Target, a bacterial MJ1316 RNA cyclic group end recognition domain-containing protein: MIPIHELLNRIRWDKTYGDAEFVIGYYDRLEDRVLRVSFRELFFPEENHFSFQLVDANGELHDIPYHRVREVFRNGKLIWHREQSC

Starting binder, a nanobody: DVQLVESGGGLVQPGGSLRLSCAASGFTFSIKIMSWFRQAPGKEREFIGAISNSGRVLYYAVSEKGRFTISRDNSKNTLYLQMNSLRPEDTAVYYCAASKHSIPLVFPIDLDYWGQGTLVTVSS

Co-folded model of the target and the binder:
Amino acid sequence: MIPIHELLNRIRWDKTYGDAEFVIGYYDRLEDRVLRVSFRELFFPEENHFSFQLVDANGELHDIPYHRVREVFRNGKLIWHREQSC
Amino acid sequence: DVQLVESGGGLVQPGGSLRLSCAASGFTFSIKIMSWFRQAPGKEREFIGAISNSGRVLYYAVSEKGRFTISRDNSKNTLYLQMNSLRPEDTAVYYCAASKHSIPLVFPIDLDYWGQGTLVTVSS
Repeated sequence: MIPIHELLNRIRWDKTYGDAEFVIGYYDRLEDRVLRVSFRELFFPEENHFSFQLVDANGELHDIPYHRVREVFRNGKLIWHREQSC
Repeated sequence: DVQLVESGGGLVQPGGSLRLSCAASGFTFSIKIMSWFRQAPGKEREFIGAISNSGRVLYYAVSEKGRFTISRDNSKNTLYLQMNSLRPEDTAVYYCAASKHSIPLVFPIDLDYWGQGTLVTVSS
């Protein structure tokens, strides 16, 4: 199983592999559940190897640690997952 | 008290166009991300696209991006889906949806509010 940051980098930079529809499932502590967003909504600040960002409709920045990622889908197919940690 | 009511569905020939509307009430429409989904017979409900409160649109697949246009009119509390170059595979019940979150969520299970749907039939 490849590390999540390697998978996300592949999606970002491999033009052939990344030419697909990706959905990221991340654990949200407030809702106590996994939320699924399009990869196209994510921002990856330079030199940040531990989290990515999502800007919500109110303009608020959500900083999401890579360890909160639970699922990755490519064209609707689950291609990566990890079990909920304690 | 949240209500979403879709309209504008019907029978259309291949290559034709339809404009769907979604009338919203029971929440502050101007601050909500609104989404369109569809469900073809025998298939799971699938994401079409979402539009932010500012009018920015997230489209689903590249192939539908050139045929479908999502827009909103916050003064009328109404969401729109303009569908052009319709094909038989576009036959489905079309739903508008929203969630309590300010983030565009793409899985149906993550959405909190749904309309009743409007049927679009594209037949040759």

The site lay mainly on the target's strands, where nonpolar Val23, Leu35, Val37, Leu54 and Phe73 sat among charged residues, including Arg33, Arg36 and Asp56. The binder's CDR3 covered this surface, while CDR2 reached the target's helical Arg40 and Glu41. Residues are numbered sequentially along each chain, not by an antibody scheme. All structures and binding outcomes came from computation, not measurement.

Round 1 introduced F107D in CDR3, where Phe107 rested against target Val23, Arg36 and Phe73. After the mutation, the binder was predicted to hold the target more loosely than the incumbent, the best design so far. Asp107 formed a salt bridge with Arg36 but lost Val23 and Phe73, suggesting that the charge pair did not repay the lost nonpolar contact.

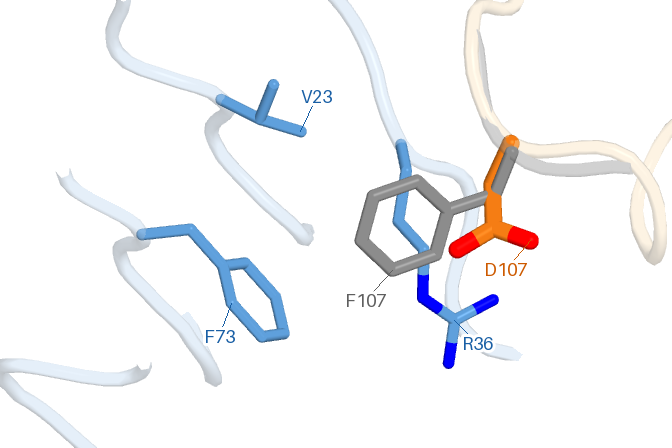
F107D with target Val23, Arg36 and Phe73; the old side chain is gray, the new one orange and the target's residues blue. Each close-up shows one of several predicted models, with close polar atoms joined by dashes; the text follows the consensus of the predictions, so the two can differ.

Round 2 tested P104K at a CDR3 proline that touched target Glu41. Relative to the incumbent, it seemed in the model to strongly disfavor complex formation. No reliable binding geometry emerged. Although lysine could in principle pair with Glu41, its long side chain may not have fitted.

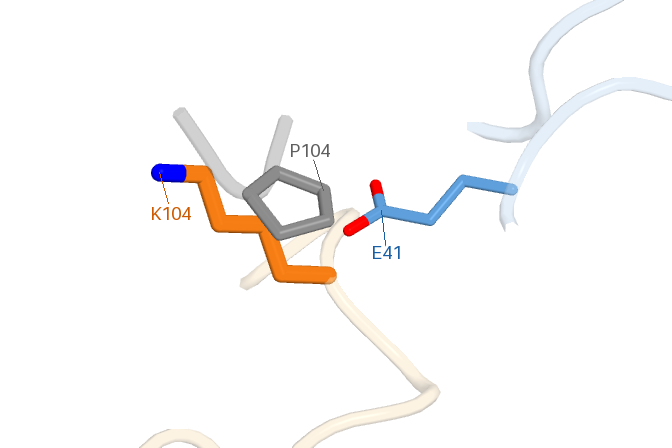
P104K beside target Glu41.

Round 3 made S102Y in CDR3. Ser102 lay against target Asp56 and hydrogen-bonded to Asn58 and, backbone to backbone, to Ala57. The sequence containing S102Y was predicted to bind far more loosely. Its placement was uncertain, possibly because an aromatic ring prevented the close approach of the two backbones.

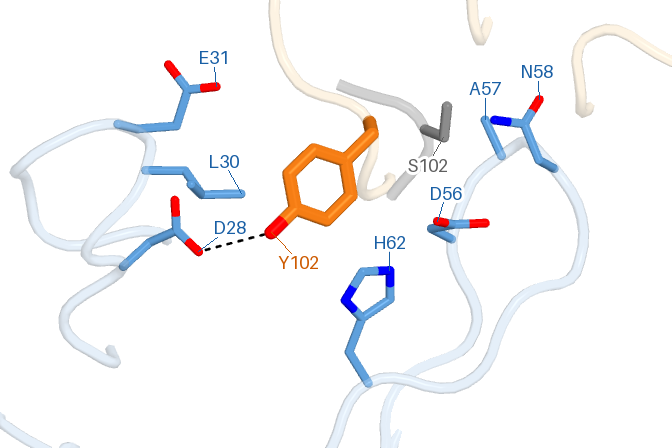
S102Y among target residues including Asp56, Ala57 and Asn58.

Round 4 tried S102V at the same serine beside target Asp56, Ala57 and Asn58. Introducing it sharply lowered predicted affinity, leaving no dependable pose. Since even valine was not tolerated, the position probably needed serine's small size, its hydroxyl, or both.

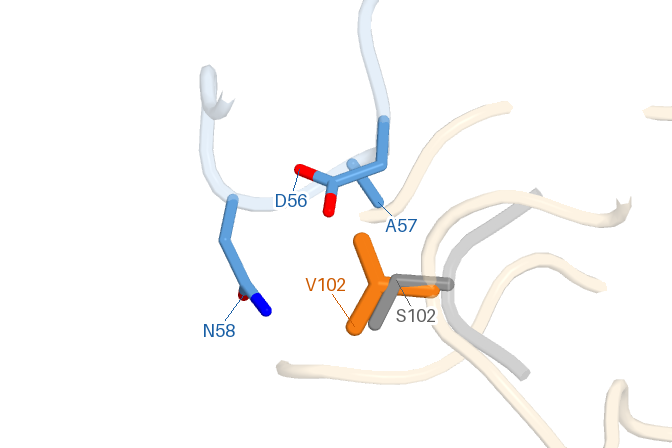
S102V overlaid on the incumbent's pose, with target Asp56, Ala57 and Asn58.

Round 5 introduced V106Y in CDR3, where Val106 contacted target Val23, Arg36 and Val37 and shared a backbone hydrogen bond with Arg36. Afterward, the binder was expected to hold the target far more loosely than the incumbent. The complex could not be modelled with confidence. Tyrosine was plausibly too bulky for a nonpolar spot so near the paired backbones.

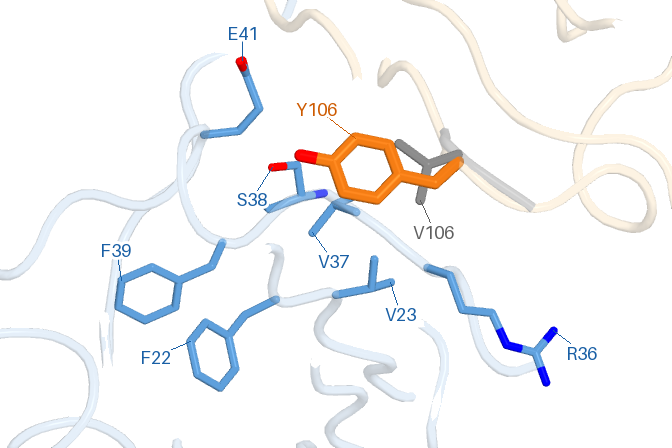
V106Y overlaid on the incumbent's pose, with target residues including Val23, Arg36 and Val37.

Round 6 moved to CDR2 with N53K, replacing an asparagine that only grazed target Ala57. The mutation was predicted to disfavor complex formation. Lys53 contacted target Ala57 and Asn58 and hydrogen-bonded to the latter, while binder Ser102 lost its own bond to Asn58. The new contacts may not have offset the cost of confining a long, flexible side chain.

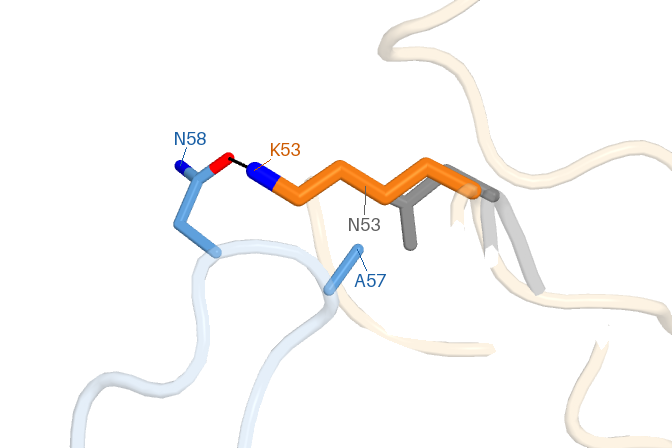
N53K with target Ala57 and Asn58.

Round 7 tested D110S in CDR3. Asp110 formed salt bridges with target Arg33 and Arg36 and a hydrogen bond to the Arg36 backbone. In the prediction, this sequence bound far more loosely and had no well-defined position on the target. Short, neutral serine presumably could not replace a carboxylate held by two arginines.

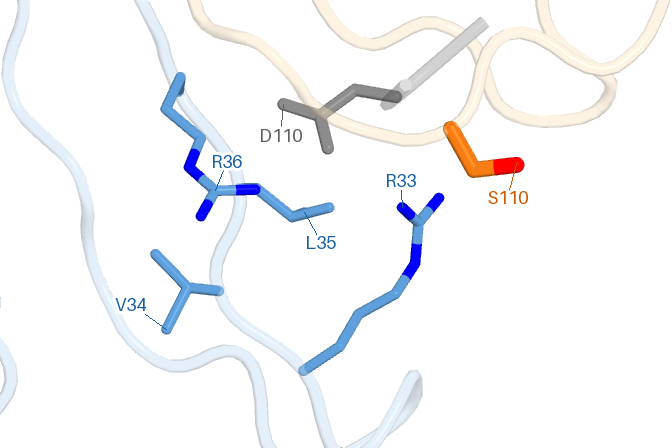
D110S overlaid on the incumbent's pose, with target Arg33 through Arg36.

Round 8 placed N53M at the CDR2 asparagine that brushed target Ala57. The mutation lowered computed affinity. Met53 lay against target Asn58, and binder Ser102 switched its hydrogen bond from Asn58 to target Asp56. As with lysine, a longer side chain here may have disturbed the neighboring CDR3 contacts.

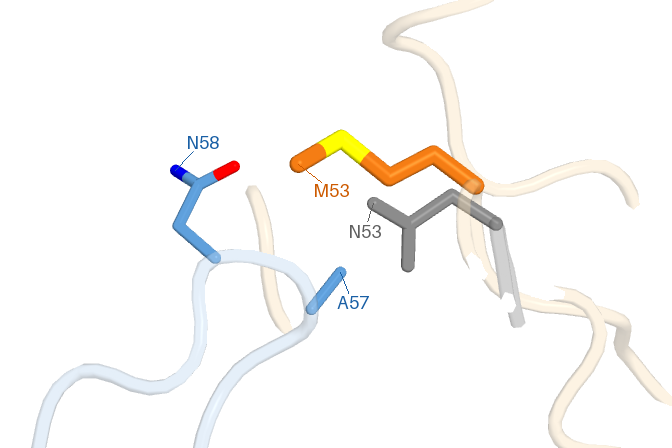
N53M with target Ala57 and Asn58.

Round 9 applied P104V to the proline touching target Glu41. After this mutation, the binder was predicted to hold the target more tightly, and it became the incumbent. Val104 only skimmed target Arg36, Val37 and Glu41. Binder Ser102 traded its hydrogen bond to target Asn58 for one to Asp56, and binder Leu58 and Val106 lost packing against target Ser38 and Arg36, respectively. These contacts did not explain the gain, although valine may have relaxed the loop while remaining compact.

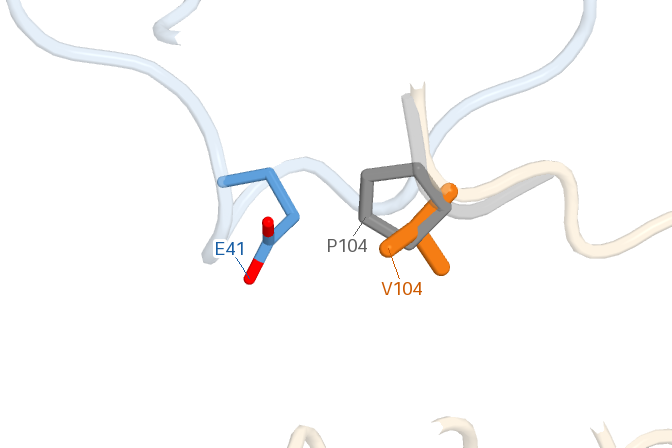
P104V beside target Glu41.

Round 10 made V104L at the new valine, which lightly touched target Arg36, Val37 and Glu41. Relative to the incumbent, it appeared to strongly disfavor the modelled complex, and no trustworthy pose resulted. Together with lysine, leucine suggested that this position had little room for anything longer than valine.

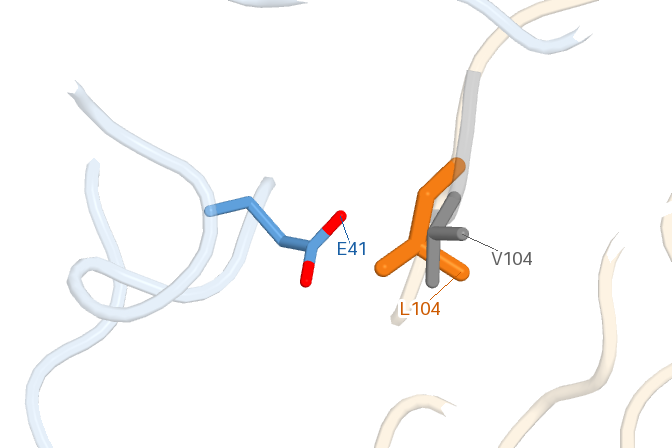
V104L overlaid on the incumbent's pose, with target Glu41.

Round 11 tested F107M at the phenylalanine contacting target Val23, Arg36 and Phe73. The resulting sequence was predicted to bind more tightly, and F107M was carried forward with P104V. Met107 kept all three partners. Unlike aspartate, it preserved the nonpolar contact, and its flexible chain may have fitted the patch better than a rigid ring.

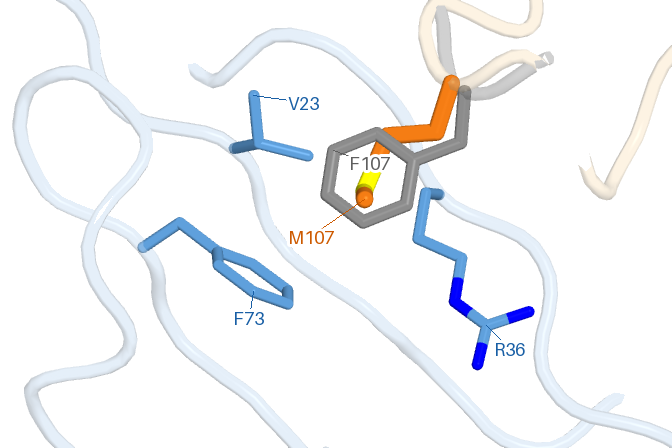
F107M with target Val23, Arg36 and Phe73.

Round 12 introduced V106Q, where Val106 still sat against target Val23 and Val37 and bonded to the Arg36 backbone. The mutation greatly lowered predicted affinity, and the binder could not be placed reliably. Glutamine, like tyrosine, is larger and more polar than valine, so the spot probably required a compact hydrophobic residue.

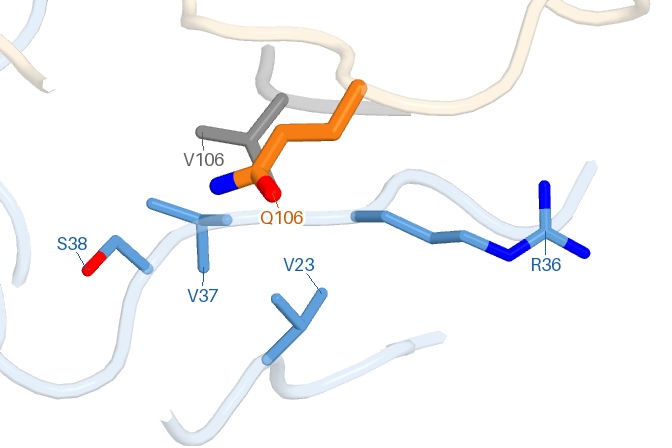
V106Q with target Val23, Arg36, Val37 and Ser38.

Round 13 made I103L in CDR3. In the incumbent, Ile103 touched target Tyr26, Leu54 and Asp56. After the change, the binder was expected to hold on far more loosely. Leu103 retained Leu54 and Asp56 but lost Tyr26. Binder Val104 gained contact with target Glu41, but binder Arg56 lost its salt bridge to that glutamate, and binder Leu105 lost contact with target Leu35. Because the two side chains are isomers, branching rather than size probably determined how the loop was seated.

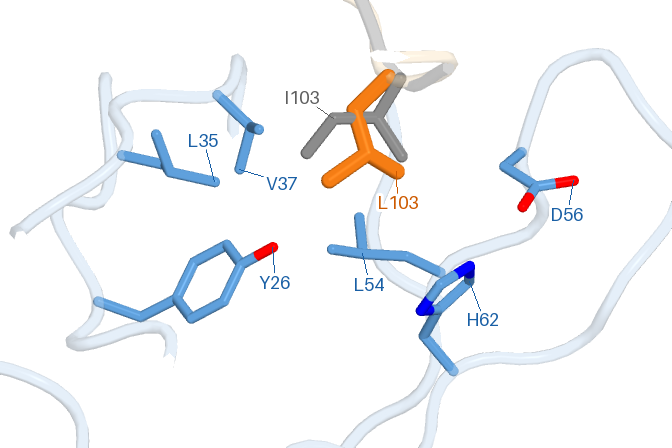
I103L among target residues including Tyr26, Leu35, Leu54 and Asp56.

Round 14 tested D110E at the aspartate paired with target Arg33 and Arg36. The mutation was computed to strongly disfavor complex formation, and gave no credible arrangement of the chains. The charge was unchanged, so the extra methylene likely put the carboxylate out of register with the arginines and the target backbone.

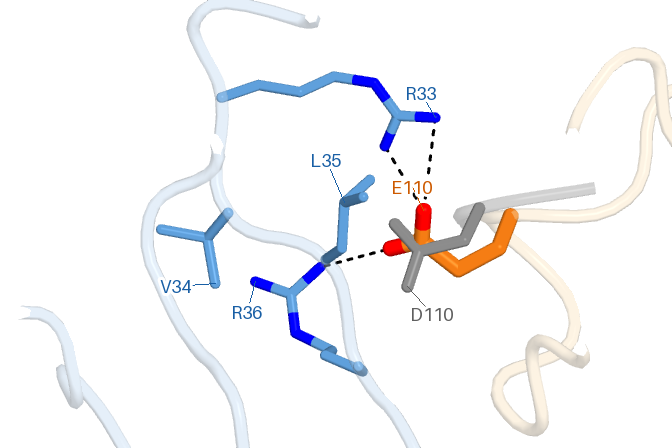
D110E with target Arg33, Val34, Leu35 and Arg36.

Round 15 introduced R56N in CDR2, where binder Arg56 formed a salt bridge with target Glu41. The sequence containing it bound more loosely in the prediction. Asn56 made no persistent target contact, and binder Leu58 and Tyr59 lost their interactions with target Arg40. The salt bridge may therefore have helped hold CDR2 against the helix.

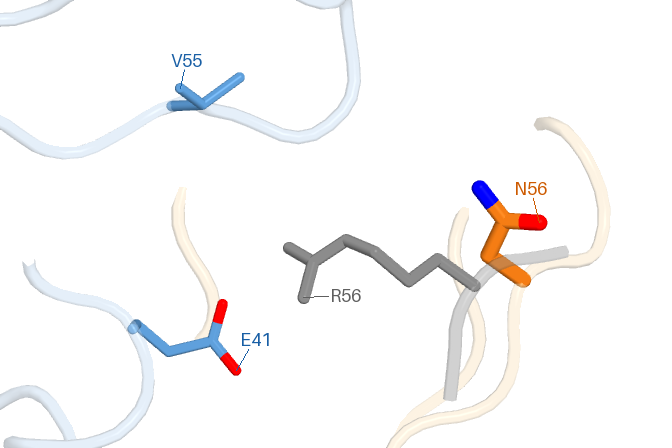
R56N with target Glu41 and Val55.

Round 16 applied D110W to the aspartate bridging target Arg33 and Arg36. Introducing it lowered predicted affinity steeply, and the binding geometry was unresolved. Tryptophan removed the charge and added bulk, consistent with a need for both aspartate's carboxylate and its short reach.

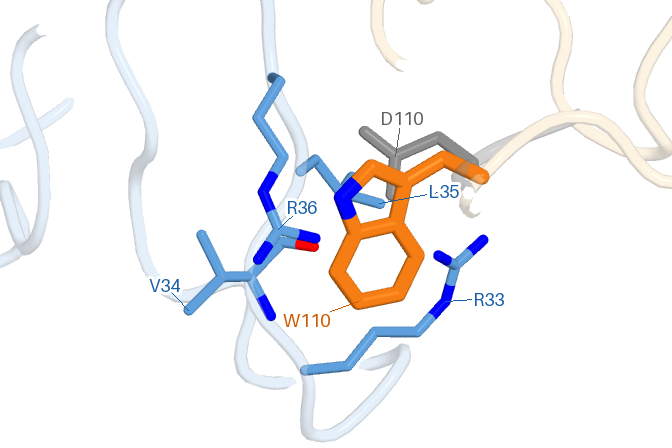
D110W overlaid on the incumbent's pose, with target Arg33 through Arg36.

Round 17 made H101S in CDR3, where His101 leaned on target Glu31 and Leu35. After the mutation, the binder was predicted to hold the target more tightly than the incumbent, and the change was kept. Ser101 hydrogen-bonded to Glu31, while binder Ile103 lost contact with target Tyr26 and Asp56. A small hydrogen-bond donor may have suited the glutamate well enough to outweigh those losses.

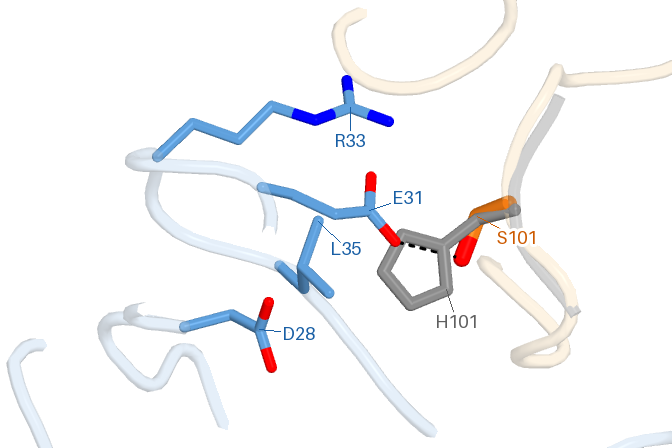
H101S with target Asp28, Glu31, Arg33 and Leu35.

The best design overall carried H101S+P104V+F107M. Its interface was modelled with confidence, and it was predicted to bind far better than the starting nanobody.

Final sequence: DVQLVESGGGLVQPGGSLRLSCAASGFTFSIKIMSWFRQAPGKEREFIGAISNSGRVLYYAVSEKGRFTISRDNSKNTLYLQMNSLRPEDTAVYYCAASKSSIVLVMPIDLDYWGQGTLVTVSS

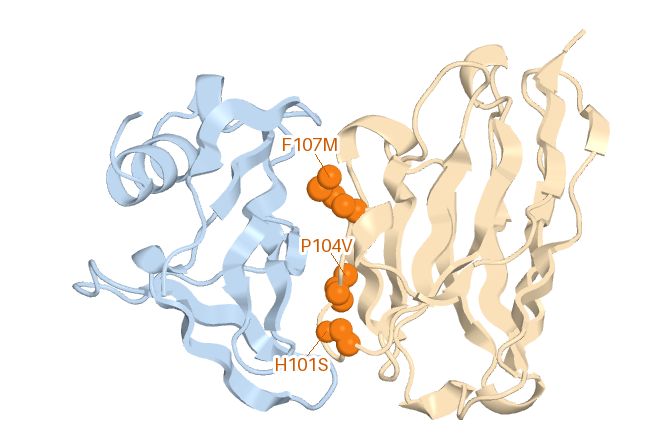
The final complex, with the target pale blue, the binder pale orange and the side chains that differ from the start as orange spheres.

The predictions favored an interface carried by CDR3, with backbone hydrogen bonds from binder Ser102 and Val106 to target Ala57 and Arg36. They also favored keeping binder Ile103 against target Leu54, binder Asp110 beside target Arg33 and Arg36, and CDR2 Arg56 paired with target Glu41. The predicted gains came from a small hydrogen-bond donor at binder position 101, a compact valine at 104, and a flexible hydrophobe at 107 facing target Val23 and Phe73. The changes to avoid, by the same predictions, were longer side chains at binder positions 53 and 104, larger ones at 102 and 106, and a negative charge at 107. At 103 and 110 even close chemical relatives fared poorly, suggesting that the target required a particular shape there as well as suitable chemistry.